Tuning a minibinder against a Spaetzle domain protein

The starting design is a 64-residue helical minibinder that lays its N-terminal loop along a strand of its target, a Spaetzle domain-containing protein from Aphidius gifuensis. Its first and third helices rest against aromatic side chains nearby. All structures and outcomes here are computed rather than measured, and could be mistaken.

Target sequence: MFLLFTETTSHFVNVSNNLQELTETSICKLTGLCEAASENELKLIEKAITTISAKNIDVNPISDKLSPEVLKSMEIDNSYNLCSSKIQLLRPVKVLSEKKTWELVLNNAEFEQAIRVKICKAPEKPCNWPSQPNYKSWCHQEYSSRILYSVRLDGTIFKENFQIPSGCCCYGKWLE

Starting binder: NSVLKHPRDPEFIKMFARLLELQLQGDKENFLKAYEEIMDYVREKGMSDDVIEFLEDMKKKFFQ

The predicted pose of the binder on its target:
Amino acid sequence: MFLLFTETTSHFVNVSNNLQELTETSICKLTGLCEAASENELKLIEKAITTISAKNIDVNPISDKLSPEVLKSMEIDNSYNLCSSKIQLLRPVKVLSEKKTWELVLNNAEFEQAIRVKICKAPEKPCNWPSQPNYKSWCHQEYSSRILYSVRLDGTIFKENFQIPSGCCCYGKWLE
Amino acid sequence: NSVLKHPRDPEFIKMFARLLELQLQGDKENFLKAYEEIMDYVREKGMSDDVIEFLEDMKKKFFQ
């Protein structure tokens, strides 16, 4: 009985893991920031990172942090939060560039280029104002440019600019 | 027809909501008082000229 319930719970956990994978796939499709890549692509990334360390190549990556205090602050002030957003820390390895090409980005356990993303939950929907017939407002997804160290298929390490979801902002205009 | 990117400042949001309420009521006297208060706040905080111009446009349209 207990073992069967534990396996049923394990199957439930497996469903939760599948749901989590779908959520990560959805973020990849929505943002072009993917934390998964093929085994061969991951090997290229690992080799590039090893080369950086072994040859003391001068790189100065930026890696974001996501403190619990920042998360609490943003969640607590809901009465003044005009647009709902999801904040997440991503360590992408495959990212869609502005040129519509997939680039391999350097991320593993030893080399970190973490990216804080802030995604609108209800893009293009009205902001959280009390009803105001003379003022039109909407939530819009904001982006910022981010430089990431990347690797080409030939093993060349390079820098590239990527568009990162960075905020969900309320816009408004007067109506007559 | 200017578009404003709203500051995230909680006090600005509160003051702006008050302006919208007074405009809806047609209360020109209290609108002017609230308008001067929010303009002083915006200048004190050093907010962008876009915010100032948007508020000026609001006042202009309300008093046409």

The binder's Leu4 and His6 make backbone hydrogen bonds with the target's Gly172 and Cys170. Helix 1 faces the target's Tyr80, Leu82, Trp129 and Tyr135, while helix 3 sits by its Trp174. Each step makes substitutions in the parent, the best design so far. Residues numbered above 64 always belong to the target, and the others mentioned belong to the binder.

Q: The binder's Phe16 rests on the target's Trp129 and Tyr135, and Phe54 on Tyr135 and Gly172 through Trp174. Would F16V/F54A tighten or loosen the predicted grip?

A: Loosen it greatly, by prediction. No reliable binding pose emerges. Removing both rings probably hollows out the interface, though their effects cannot be separated.

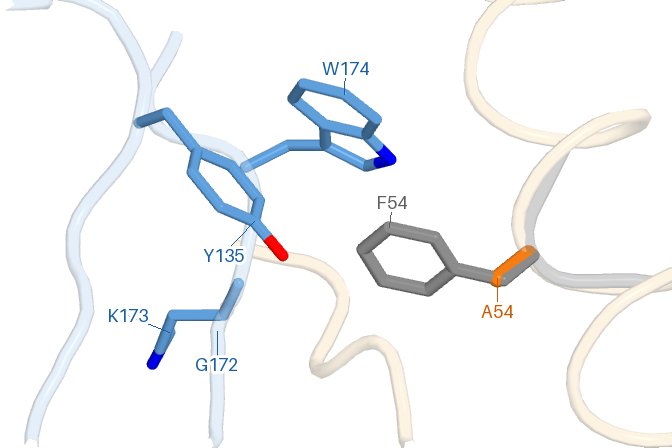
F54A is overlaid on the parent's pose near target Tyr135 and Trp174, with the old side chain gray, the new one orange and target residues blue. Throughout, dashed lines are the polar contacts of just the one model drawn; only those that persist from model to model count as bonds in the text.

Q: Ile13 touches the target's Leu82 and shares Trp129 with Phe16. Is I13L/F16G predicted to leave the target bound more firmly than the parent does?

A: No, much less firmly in the model, which cannot settle on a placement. Glycine removes the ring and may weaken helix 1, but the leucine could contribute too.

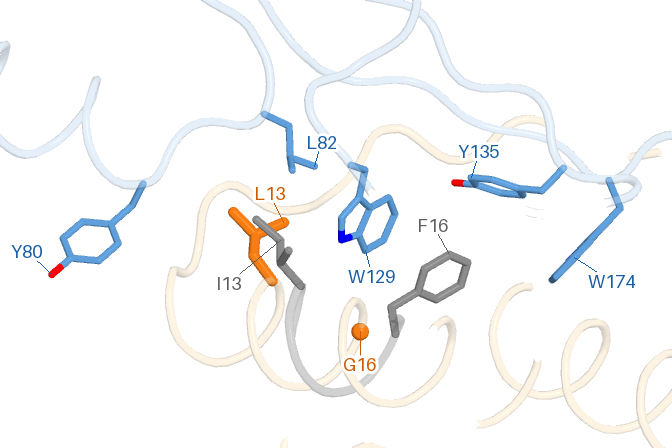
I13L/F16G is shown with target Leu82, Trp129 and Tyr135.

Q: Pro10 meets the target's Tyr80, and Leu20, a turn beyond Phe16, meets Gln132, Tyr135 and Trp174. Would you expect P10A/F16D/L20K to destabilise the complex?

A: Yes, severe destabilisation is predicted, and the pose becomes uncertain. Burying two charges against a largely aromatic surface is plausibly costly.

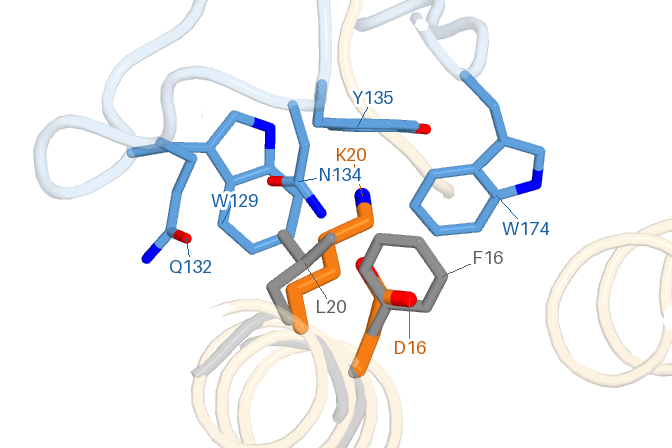
L20K and F16D are overlaid on the parent's pose by target Trp129, Tyr135 and Trp174.

Q: Lys5 forms a salt bridge with the target's Glu142 and lies against Cys169 and Tyr171. Is weaker binding predicted for K5I?

A: Yes, far weaker binding is predicted, with no dependable pose. Isoleucine cannot pair with glutamate, so this lone substitution suggests that the positive charge matters.

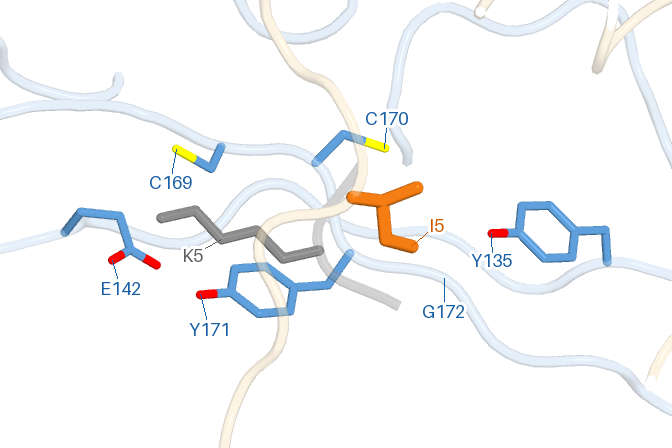
K5I is overlaid on the parent's pose beside target Glu142, Cys169 and Tyr171.

Q: Is I13V, which shortens the side chain touching the target's Leu82 and Trp129, tolerated without loss of computed affinity?

A: Yes, predicted affinity is about unchanged. Valine keeps Leu82 but lets go of Trp129, suggesting that this particular contact is dispensable. The starting design remains the parent.

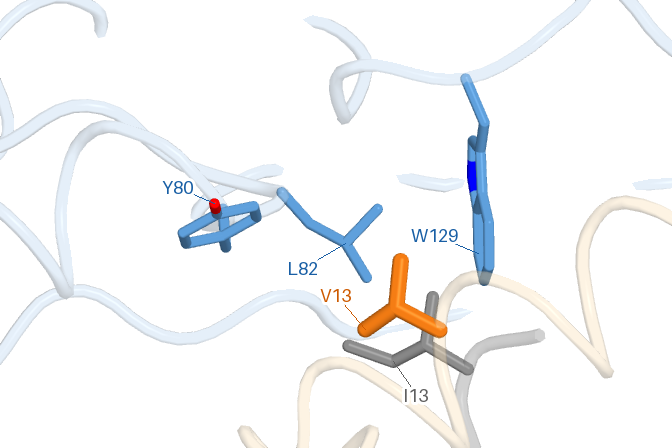
I13V is shown with target Tyr80, Leu82 and Trp129.

Q: Evaluate K5R, at the lysine paired with the target's Glu142: is it predicted to be a better binder, a worse binder, or equivalent?

A: A better binder is predicted, and it becomes the parent. Arg5 keeps the salt bridge and the contacts with Cys169 and Tyr171, while neighbouring His6 also reaches Tyr171. Arginine's broad guanidinium group may engage the glutamate more favorably.

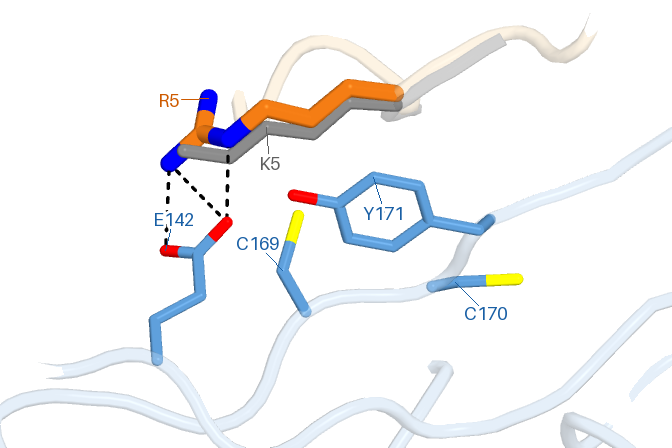
K5R is shown with target Glu142, Cys169 and Tyr171.

Q: Arg5 now pairs with the target's Glu142, Ile13 touches Leu82, and Ala17 touches Trp129. Would R5M/I13W/A17S tighten or loosen the modelled grip?

A: Loosen it sharply, the model suggests, leaving no convincing pose. Losing the charge echoes K5I, although a bulky tryptophan or a polar serine could add to the damage.

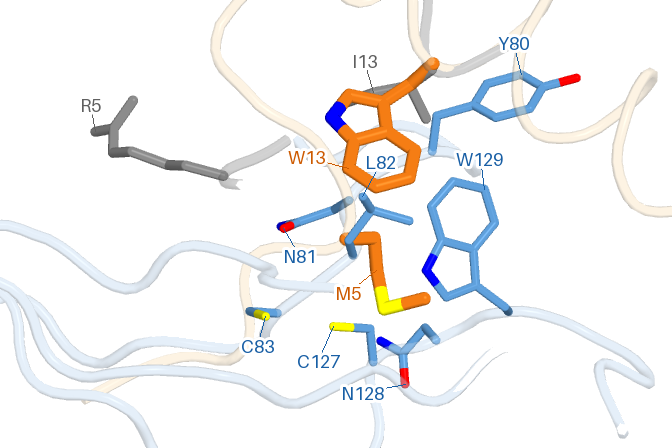
R5M and I13W are overlaid on the parent's pose, with target Tyr80, Leu82 and Trp129 drawn.

Q: Leu4 bonds to the target's Gly172 through its backbone. I'm curious: is L4M expected to leave the target more firmly bound?

A: No, about as firmly by prediction, so the parent stays. The hydrogen bond persists, as seems reasonable for a contact that does not use the side chain.

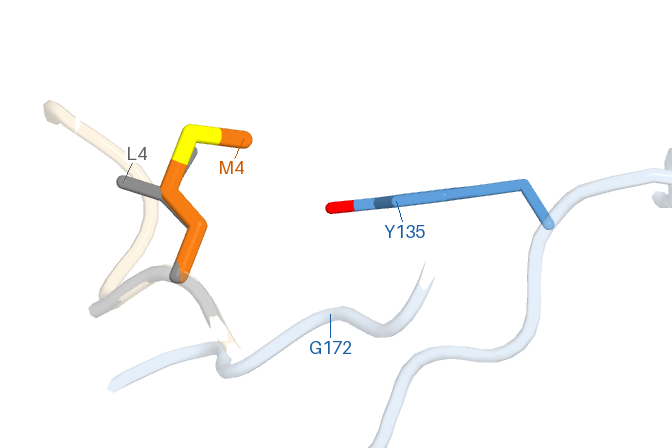
L4M is shown with target Tyr135 and Gly172.

Q: L4F/L20A changes that same loop position along with Leu20, which in this parent touches the target's Trp129, Tyr135 and Trp174. Would you expect it to destabilise the complex?

A: Yes, the complex is expected to be much less stable. Phe4 keeps the backbone bond, but Ala20 only grazes Gln132, and Val3, Phe16 and Phe54 lose some packing. A gap left by Leu20 is the likely cause, though Phe4 cannot be cleared.

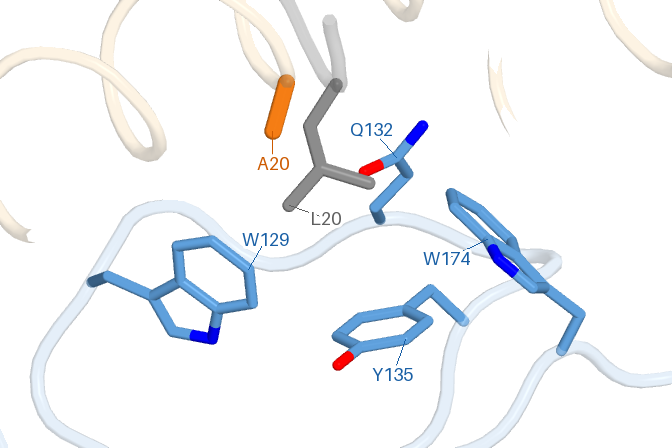
L20A is shown with target Trp129, Gln132, Tyr135 and Trp174.

Q: Ala17 sits against the target's Trp129. Would the A17I variant be expected to bind less well than the parent?

A: No, comparable binding is predicted, and the parent is kept. Ile17 still touches Trp129, while Phe54 slips off Gly172. Extra bulk here seems to buy little.

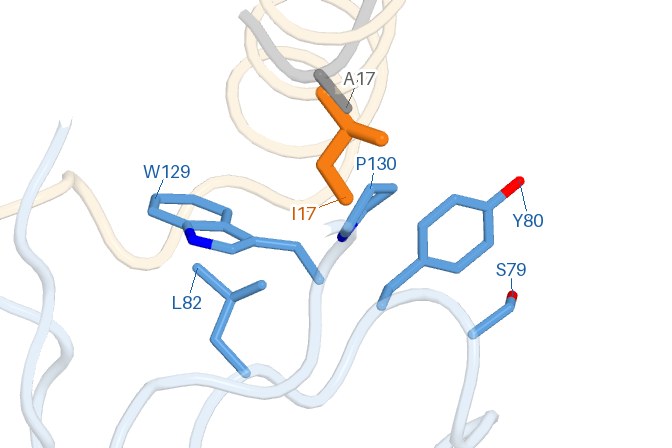
A17I is shown with target Tyr80, Leu82 and Trp129.

Q: Val3 lies on the target's Trp138, Tyr171 and Lys173, Ala17 on Trp129, and Leu24 on Pro133. Is V3T/A17Q/L24F tolerated without loss of predicted affinity?

A: Yes, computed affinity holds level, though the substitutions are not carried forward. Thr3 gives up Lys173, but otherwise all three positions keep their partners, which may explain the tolerance.

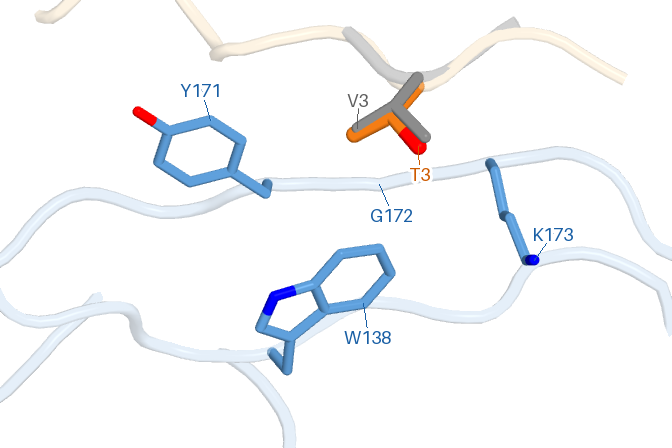
V3T is shown with target Trp138, Tyr171 and Lys173.

Q: Val3 and Leu20 both touch target aromatics, while Lys14 has no consistent partner in this parent. Evaluate V3A/K14Y/L20D: better, worse, or equivalent?

A: A far worse binder is predicted, with no trustworthy placement. Aspartate amid the target's rings is a natural suspect, but this step does not isolate it.

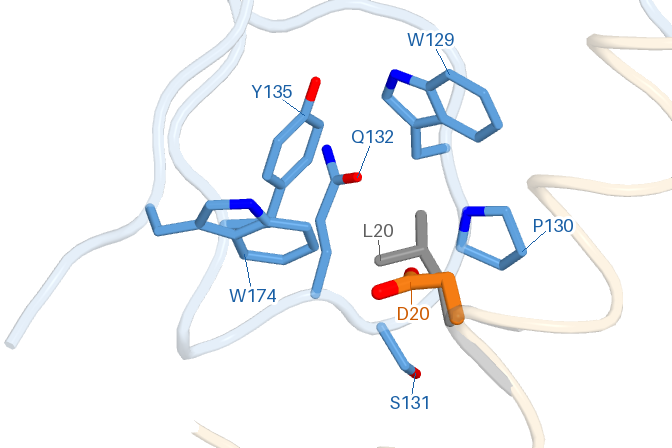
L20D is overlaid on the parent's pose among target Trp129, Tyr135 and Trp174.

Q: Would K14R, changing only that unengaged lysine, tighten or loosen the modelled grip?

A: Neither, by prediction, and the parent stands. Arg14 merely brushes the target's Tyr80, probably too lightly to matter.

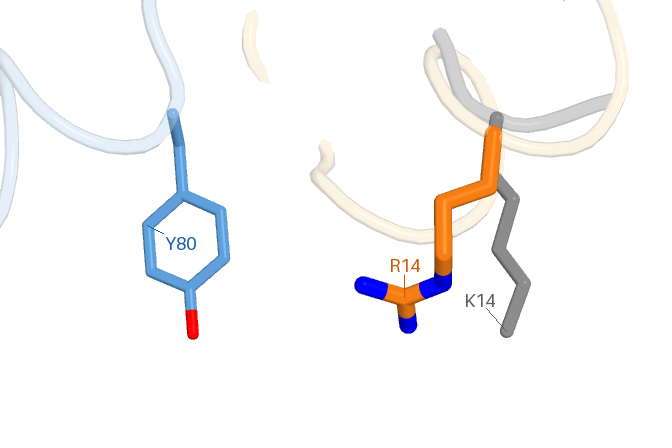
K14R is shown with target Tyr80.

Q: Ala17 contacts the target's Trp129, and Phe54 spans Tyr135 and Gly172 through Trp174. Is A17G/F54H predicted to leave the target bound more firmly?

A: Yes, more firmly in the model, and both substitutions pass into the new parent. Gly17 hardly reaches Trp129. His54 stays against Tyr135 and Trp174, adding a hydrogen bond to the former and a backbone hydrogen bond with the latter. A ring that also makes polar contacts plausibly suits this spot, although neither substitution is tested alone.

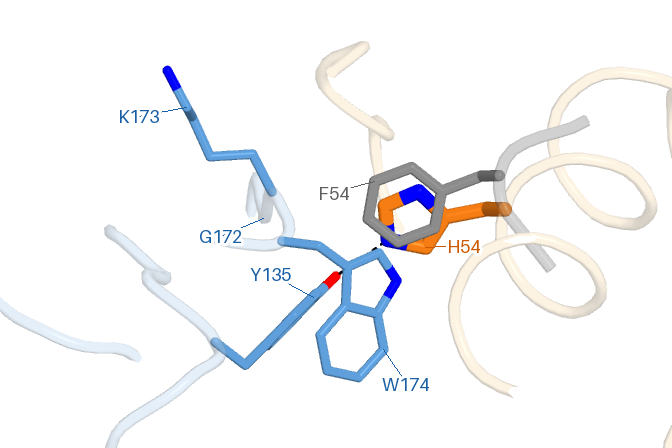
F54H is shown with target Tyr135, Gly172, Lys173 and Trp174.

Q: Asn1 hydrogen-bonds to the target's Glu176 and the backbone of Trp174, while Arg5 pairs with Glu142. Would you expect N1Q/R5K to destabilise the complex?

A: Yes, a large loss of stability is predicted. Gln1 touches the same residues without the hydrogen bonds, and Lys5 retains the salt bridge. The missing bonds and the reversal of the earlier arginine gain may both contribute.

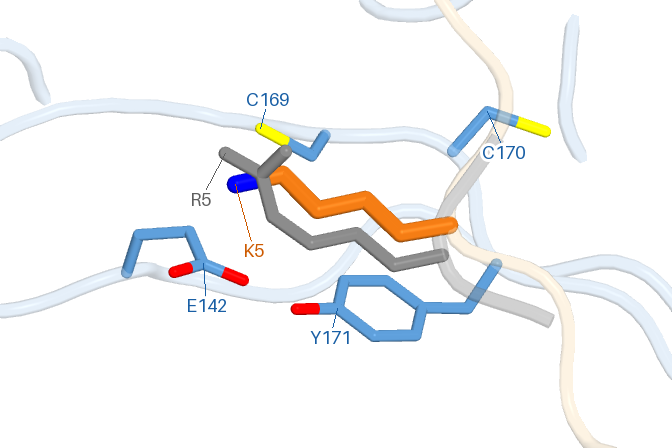
R5K is shown with target Glu142, Cys169 and Tyr171.

Q: Phe12 makes no lasting target contact, Gln23 skims the target's Gln132 and Trp174, and Asp57 just reaches Trp174. Is weaker binding expected from F12Y/Q23M/D57I?

A: No, better binding is predicted, and this becomes the parent. Met23 settles against Gln132 and Trp174, Ile57 joins it on Trp174, and Tyr12 remains unengaged. Elsewhere, Ile13 gains a backbone hydrogen bond with Trp129. Giving Trp174 nonpolar neighbours probably helps, though the credit belongs to the set.

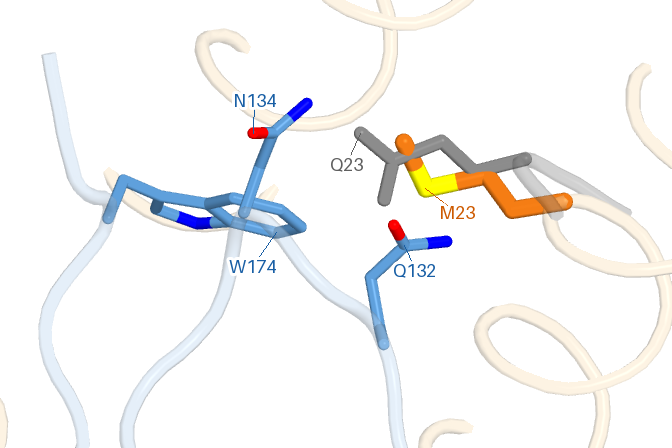
Q23M is shown with target Gln132, Asn134 and Trp174.

Q: Arg8 sits near the like charge of the target's Lys118 but also bridges to Glu142, and Phe16 rests on Trp129 and Tyr135. Is R8F/F16W tolerated without loss of computed affinity?

A: No, predicted affinity falls steeply and the pose is unresolved. Losing the salt bridge may outweigh any relief from repulsion, or tryptophan may be too large for position 16.

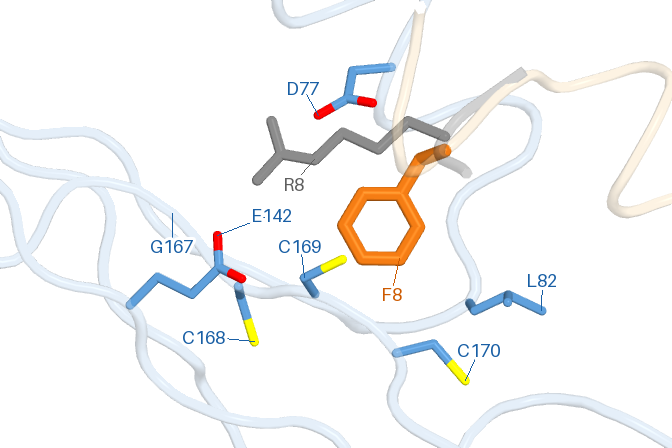
R8F is overlaid on the parent's pose near target Asp77, Glu142 and Cys168.

The best design overall carries K5R/F12Y/A17G/Q23M/F54H/D57I. It is predicted to bind far better than the start, with a confidently modelled interface.

Final binder: NSVLRHPRDPEYIKMFGRLLELMLQGDKENFLKAYEEIMDYVREKGMSDDVIEHLEIMKKKFFQ

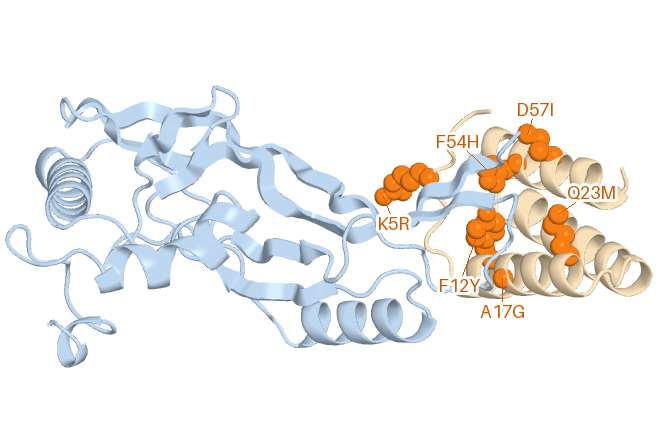
The final complex is shown with the target pale blue, the binder pale orange and side chains that differ from the start as orange spheres.

The predictions favor a binder loop that pairs with the target's strand through the backbones of positions 4 and 6, with a positive side chain at position 5, preferably arginine, facing the target's Glu142. Asn1 and Arg8 add polar contacts that look worth keeping, though each is changed only alongside another substitution.

On the helices, they favor Phe16 and Leu20 against the target's Trp129 and Tyr135, a hydrogen-bonding ring such as histidine at 54, and nonpolar side chains at 23 and 57 around the target's Trp174. These preferences are all inferred from combined substitutions. Position 17 accepts varied side chains, and 3, 4, 13, 14 and 24 tolerate modest changes. The predictions argue against removing the charge at 5, replacing Phe16, or putting a tiny or charged residue at 20.